Mutating a nanobody against HMF1

The target was protein HMF1 from Saccharomycetales: MVTTLTPVICESAPAAAASYSHAMKVNNLIFLSGQIPVTPDNKLVEGSIADKAEQVIQNIKNVLEASNSSLDRVVKVNIFLADINHFAEFNSVYAKYFNTHKPARSCVAVAALPLGVDMEMEAIAAERD

The starting nanobody, numbered sequentially along its chain, was: EVQLVESGGGLVQAGGSLRLSCAASGFTISDLAMTWYRQAPGKEREWVAAIFKGGSTRYADSVKGRFTISRDNSKNTVYLQMNSLKPEDTAVYYCNVFIMDGGRIIDEYWGQGTQVTVSS

Computed backbone of the complex, before any changes:
């Protein structure tokens, strides 16, 4: 056996009903599922693009900390925007969190996102040593 | 068993109105995101409207100002009030629930759909 797959367990989700995990670990890498701009108690962020970006990055941070990792260990991000014109405002928040450590990044506009949200972000990070 | 059952579809003239209902059983909708989607013949399923915990709503641009999503927690039911209907609104309308945790969707359930036909 060369590789072990470890799902990150979420206490607030119905484990038997979930179609996919918050994250999966393999070989000290953590693959996060995409995050949308809702609060931990599932309320939509109704403010600016910046407010939504802040929440999405906080959601990623929370999953990473539950996964024995942190934002400064992120190595790749993918960002999906409902409108490419939101990029500059999104990026103004993103840069606050990734100003010294700069992961590989893709950012694209998509036709639609779940629930009609404005953005979704996923990440790959390294587990802490 | 989780079940979503849509009703209220039918044939209506352009400019008319319909109210769709989605009755949920096997779970309580009060703290969940509930959604309407639609699928016209030969097209991909498209998002129409969502209502979030706390009452925030979102609408597709094509239906803004004409459709209203709401819920009645005492009846465990979600509604879609569709006004000023156009032939382009002809589709099967699906009710959906998203299970979310920590700002992400972790599962979803769908109803069987109800047909809405808008004639010119």
């Amino acid at each position: 056996m060369v590789t072990t797959l470890t799902p990150v367990i979420c206490e607030s989700a119905p484990a038997a009903a979930a179609s996919y995990s918050h994250a999966m670990k393999v070989n000290n890498l953590i693959f996060l599922s995409g995050q949308i701009p809702v609060t931990p108690d599932n309320k939509l962020v109704e403010g600016s693009i910046a407010d939504k970006a802040e929440q999405v990055i906080q959601n990623i941070k929370n999953v990473l900390e539950a996964s024995n990792s942190s934002l400064d260990r992120v190595v790749k991000v993918n960002i999906f925007l409902a409108d490419i014109n939101h990029f500059a405002e999104f990026n103004s928040v993103y840069a606050k969190y990734f100003n010294t450590h700069k992961p590989a990044r893709s950012c694209v506009a998509v036709a639609a996102l779940p629930l009609g949200v404005d953005m979704e972000m996923e990440a790959i990070a390294a587990e802490r040593d | 068993e989780v079940q979503l059952v849509e009703s209220g579809g039918g044939l209506v003239q352009a400019g008319g109105s319909l109210r769709l209902s989605c009755a949920a059983s096997g779970f309580t909708i009060s703290d969940l995101a509930m959604t309407w989607y639609r699928q016209a013949p030969g097209k991909e399923r498209e998002w129409v409207a969502a209502i979030f915990k706390g009452g925030s709503t979102r609408y597709a641009d094509s239906v803004k100002g004409r459709f209203t999503i709401s819920r009645d927690n005492s009846k465990n039911t979600v509604y879609l009030q569709m006004n000023s209907l156009k032939p382009e609104d002809t589709a099967v309308y699906y009710c959906n629930v998203f299970i979310m945790d920590g700002g992400r969707i972790i599962d979803e359930y769908w109803g069987q759909g109800t047909q809405v036909t808008v004639s010119s």

All structures and binding changes here were computed from predicted interfaces, not measured.

The first mutant changed the nanobody's phenylalanine 52 to methionine in CDR2, and methionine 100 to alanine and aspartate 101 to tyrosine in CDR3. It ranked lower than the starting design. Phe52 had rested against the target's Leu44 and Leu115, Met100 against its Val38 and Asn42, and Asp101 had hydrogen-bonded to its His22. No reliable pose emerged to show what became of those contacts.

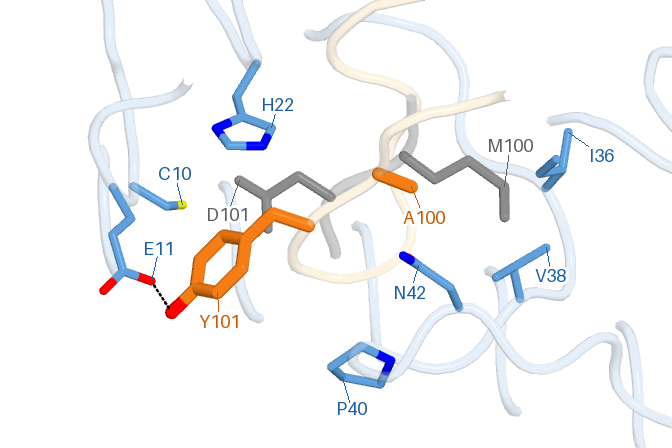
Aspartate 101 to tyrosine and methionine 100 to alanine near the target's His22, Val38 and Asn42, with old side chains gray, new ones orange and target residues blue. Dashes in these pictures mark polar contacts in a single prediction; only those that persist from model to model count as bonds in the text.

Next came arginine 104 to threonine and isoleucine 106 to valine, both in CDR3. This mutant scored far above the start and became the current lead. Arg104 had reached the target's Tyr20, Ser21, His22 and Ser33, whereas the compact Thr104 lay against His22 and hydrogen-bonded to Gln35. Val106 kept a backbone bond to the target's Ser19 and added one to Tyr20. Smaller side chains may have let the two backbones pair more closely.

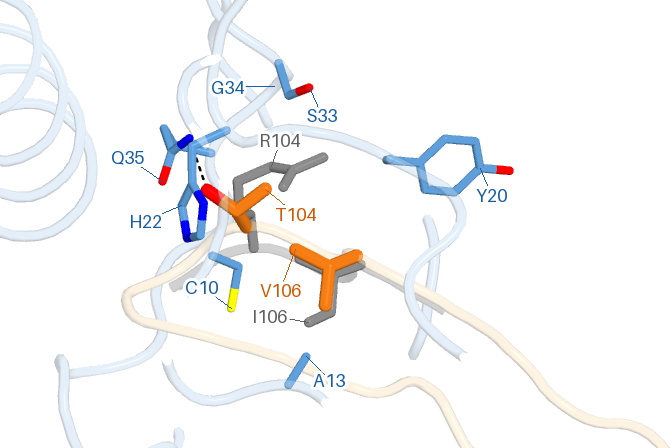
Arginine 104 to threonine and isoleucine 106 to valine, with the target's Tyr20, His22, Ser33 and Gln35.

Changing lysine 53 to glutamine, aspartate 101 to isoleucine and glycine 102 to serine gave a poorer predicted binder. In CDR2, Gln53 lost lysine's hydrogen bond to the backbone of the target's Asp41. Ile101 gave up side-chain bonds to the target's Ser12 and His22, while Ser102 picked up its Pro40. The lost polar contacts probably outweighed the new packing.

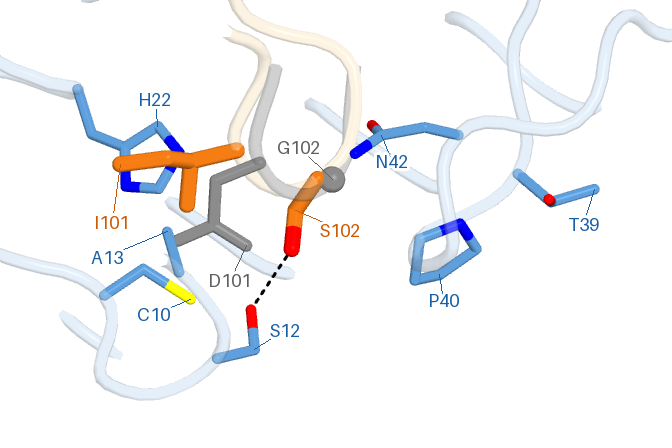
Aspartate 101 to isoleucine and glycine 102 to serine, with the target's Ser12, His22 and Pro40.

With phenylalanine 98 to leucine, methionine 100 to leucine and valine 106 to isoleucine, the mutant ranked level with the current lead. These CDR3 swaps were all hydrophobic. Leu98 let go of the target's Pro114 but held Leu115, Leu100 retained methionine's contacts, and Ile106 preserved the backbone pairing.

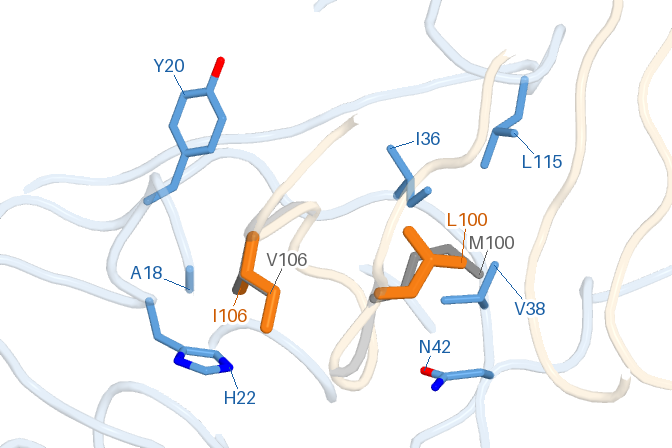
Valine 106 to isoleucine and methionine 100 to leucine, with the target's Ala18, Tyr20, Val38 and Asn42.

Arginine 58 to isoleucine, methionine 100 to leucine and aspartate 101 to glycine together ranked higher, and this mutant became the current lead. In CDR2, Arg58 had formed a salt bridge with the target's Asp118 but sat near its like-charged Lys52. Ile58 simply packed against the target's Leu44 and Gly116. Leu100 did methionine's job, Gly101 kept the backbone bond to the target's His22, and the nanobody's Ile99 gained contact with Pro14. Relief of repulsion or a more flexible loop could have helped.

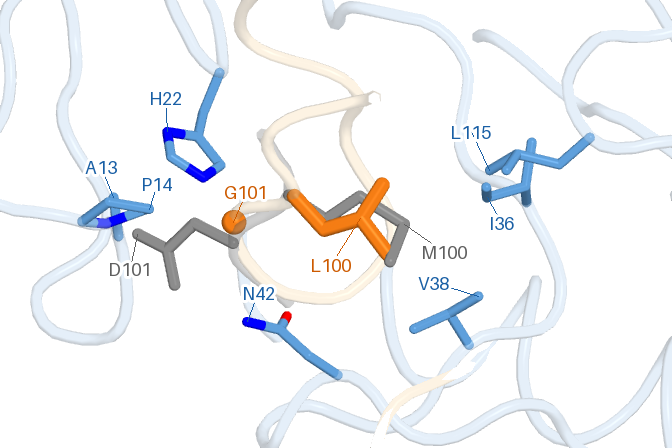
Methionine 100 to leucine and aspartate 101 to glycine, with the target's Pro14, His22, Val38 and Asn42.

The pairing of alanine 33 to glycine in CDR1 with serine 56 to alanine in CDR2 scored below the current lead. Gly33 no longer touched the target's Leu115, and Ala56 traded a hydrogen bond to its Glu46 for packing on Leu44. CDR3 also lost contacts with the target's His22, Ile36 and Asn42, suggesting that the fit had shifted.

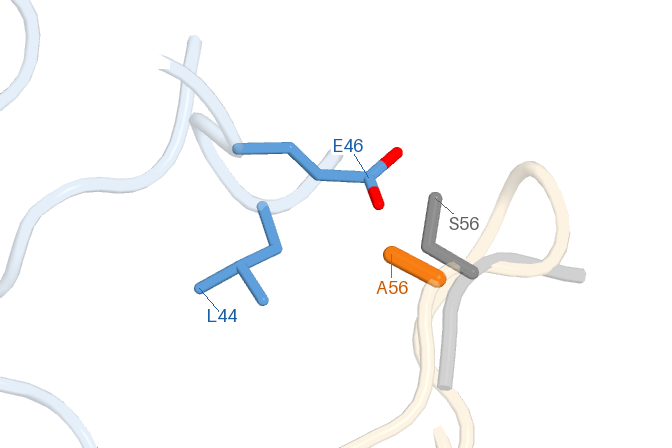
Serine 56 to alanine, beside the target's Leu44 and Glu46.

Phenylalanine 52 to leucine, along with isoleucine 58 to valine, made a far poorer predicted binder. Both original side chains had leaned on the target's Leu44. Shrinking them may have left that hydrophobic surface poorly covered, though there was no dependable pose to check.

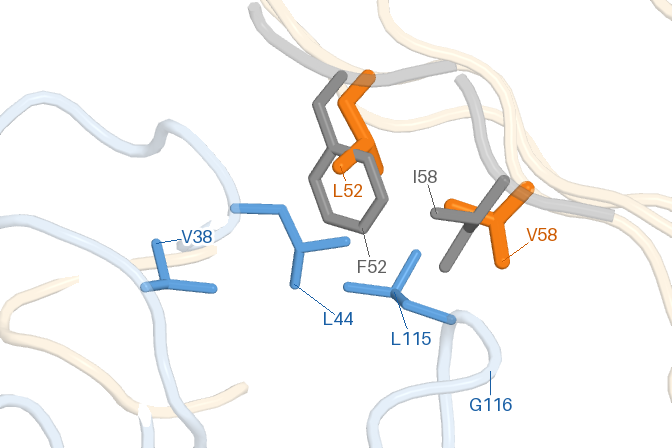
Phenylalanine 52 to leucine and isoleucine 58 to valine, with the target's Leu44, Leu115 and Gly116.

Another mutant combined phenylalanine 52 to glycine, isoleucine 58 to leucine and phenylalanine 98 to isoleucine. It ranked far lower. Both aromatic rings had contacted the target's Leu115, and glycine offered no side chain to fill the gap, but the complex could not be modelled with confidence.

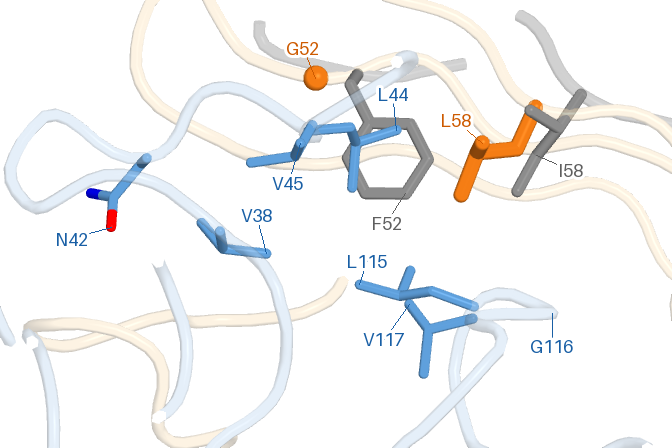
Isoleucine 58 to leucine and phenylalanine 52 to glycine, with the target's Val38, Leu44 and Leu115.

Serine 56 to alanine, isoleucine 58 to arginine and phenylalanine 98 to alanine scored about the same as the current lead. Arg58 recovered its salt bridge to the target's Asp118, along with its unfavorable neighbor Lys52. Ala56 again touched the target's Leu44. Ala98 still reached the target's Leu115, now joined by the nanobody's Ile105, so the ring at 98 seemed dispensable.

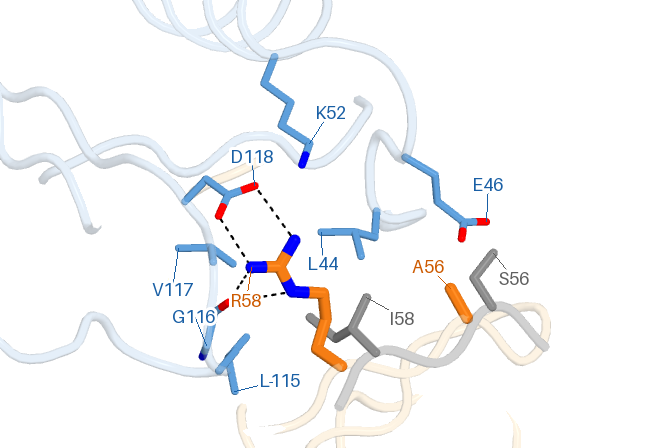
Isoleucine 58 to arginine and serine 56 to alanine, with the target's Leu44, Glu46, Lys52 and Asp118.

The mutant carrying phenylalanine 52 to tyrosine, leucine 100 to valine and glycine 102 to isoleucine fell far below the current lead in rank. Leu100 and Gly102 had both made backbone bonds to the target's Asn42. Beta-branched residues might have strained that turn, or tyrosine's hydroxyl might have suited the target's leucines poorly. Without a credible pose, the cause stayed open.

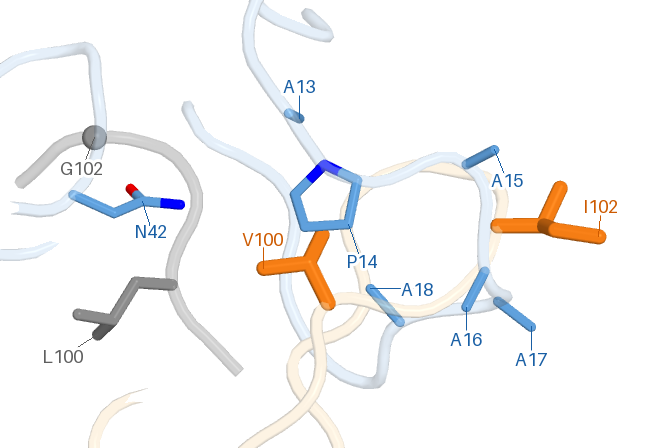
Glycine 102 to isoleucine and leucine 100 to valine, laid onto the earlier design's pose, with the target's Ala13 to Ala18 and Asn42.

Reverting leucine 100 to methionine, glycine 101 to aspartate and threonine 104 to arginine produced a much poorer predicted binder. Backbone bonds disappeared between Met100 and the target's Asn42, Asp101 and its His22, and Val106 and its Tyr20. Arg104 also lacked threonine's bond to the target's Gln35. Since Met100 and Asp101 had worked alongside threonine, the bulky arginine was the likeliest cause.

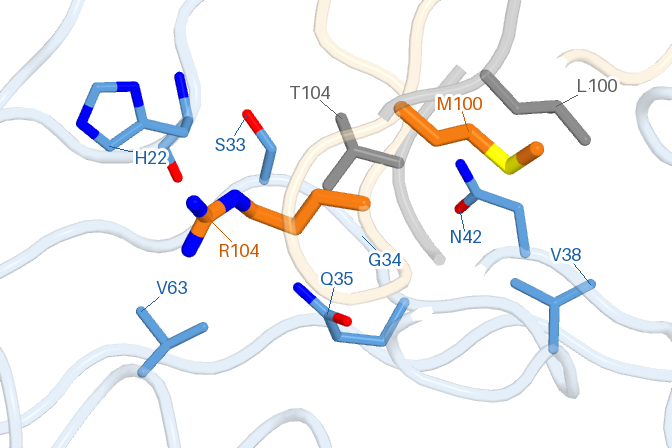
Threonine 104 to arginine and leucine 100 to methionine, with the target's His22, Ser33, Gln35 and Asn42.

Alanine 33 to valine, serine 56 to valine and isoleucine 99 to proline scored far lower, and gave no trustworthy pose. The original residues had touched the target's Leu115, Glu46 and Pro14, respectively. The valines may have crowded the interface, or proline may have distorted CDR3.

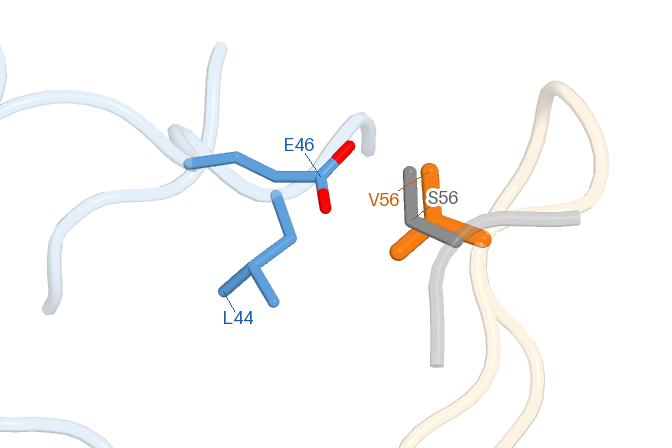
Serine 56 to valine, beside the target's Leu44 and Glu46.

Then came alanine 33 to tyrosine, lysine 53 to aspartate and glycine 102 to asparagine, which ranked far below the current lead. The pose was too uncertain to interpret. Plausibly, tyrosine was too large beside the target's Leu115, aspartate was repelled by its Asp41, or asparagine disturbed the turn at its Asn42.

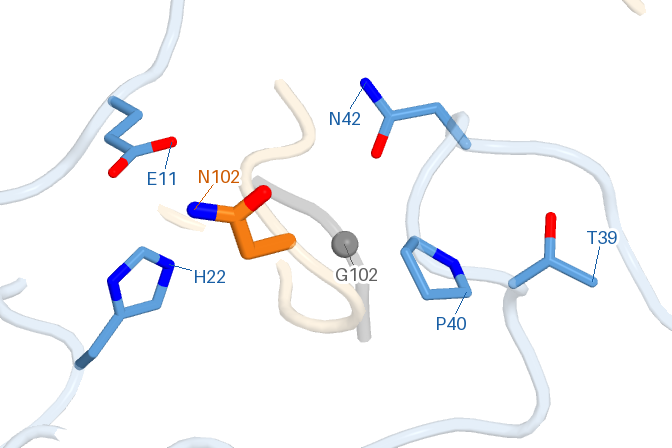
Glycine 102 to asparagine, with the target's Thr39, Pro40 and Asn42.

Leucine 32 to asparagine, serine 56 to alanine and phenylalanine 98 to alanine yielded a better predicted binder, which became the current lead. Ala56 lay against the target's Leu44 and Glu46. Ala98 and Ile105 met its Leu115, while the nanobody's Ala33 and Trp47 lost touch with that residue. The same two alanines had made no overall difference alongside Arg58, which suggested a role for keeping Ile58 or for Asn32. Position 32, in CDR1, had no consistent target contact before or after, so contacts could not explain any effect it had.

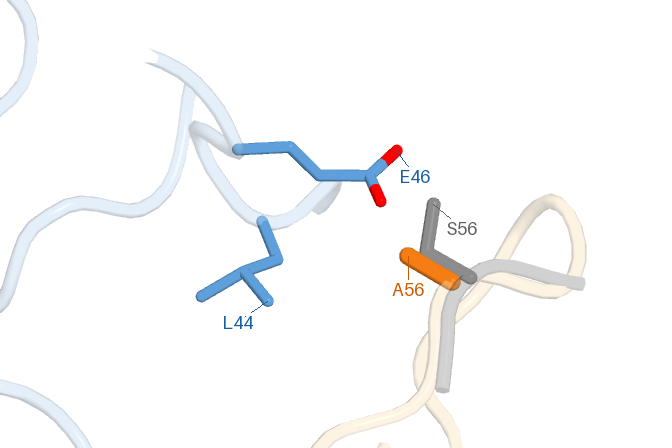
Serine 56 to alanine, with the target's Leu44 and Glu46.

Changing alanine 56 to serine, threonine 104 to arginine and valine 106 to isoleucine scored far below the current lead. Ser56 regained its hydrogen bond to the target's Glu46. Arg104, however, spread across the target's Tyr20 to His22 instead of bonding to Gln35, and Ile106 lost the backbone pairing with its Ser19 and Tyr20. Ser56 and Ile106 had been tolerated earlier, so suspicion again fell on arginine.

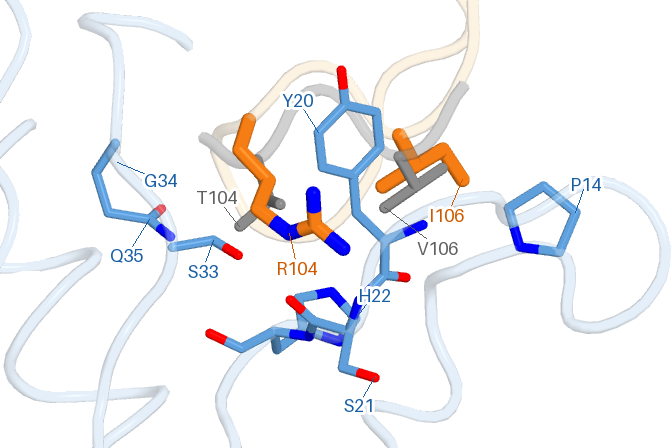
Threonine 104 to arginine and valine 106 to isoleucine, with the target's Tyr20, Ser21, His22 and Gln35.

The best design overall carried Asn32, Ala56, Ile58, Ala98, Leu100, Gly101, Thr104 and Val106. It ranked far higher than the start, with moderate confidence in its predicted interface.

Its sequence was: EVQLVESGGGLVQAGGSLRLSCAASGFTISDNAMTWYRQAPGKEREWVAAIFKGGATIYADSVKGRFTISRDNSKNTVYLQMNSLKPEDTAVYYCNVAILGGGTIVDEYWGQGTQVTVSS

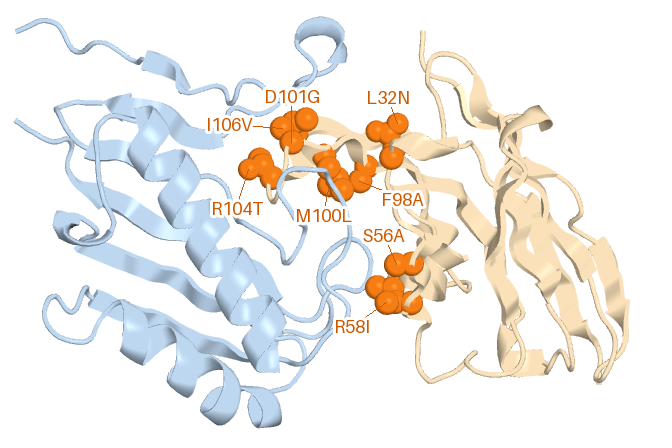
The final complex, with the target pale blue, the nanobody pale orange and side chains that differ from the start as orange spheres.

The predictions favored a CDR3 whose backbone could bond to the target's Ser19, Tyr20, His22, Ile36 and Asn42. That went with glycines at nanobody positions 101 to 103, a small polar threonine at 104 and a compact valine at 106. They also favored hydrophobic cover for the target's Val38, Leu44 and Leu115, supplied by the nanobody's Phe52, Leu100 and Ile105, with Ile58 nearby and Lys53 reaching the target's Asp41 backbone. Alanine sufficed at 56 and 98.

The clearest thing to avoid was arginine at 104. Every mutant that replaced the nanobody's Phe52, Ala33, Lys53 or Gly102 also ranked lower. Those mutations always came with others, so the predictions favored leaving these residues alone without establishing that any one was essential.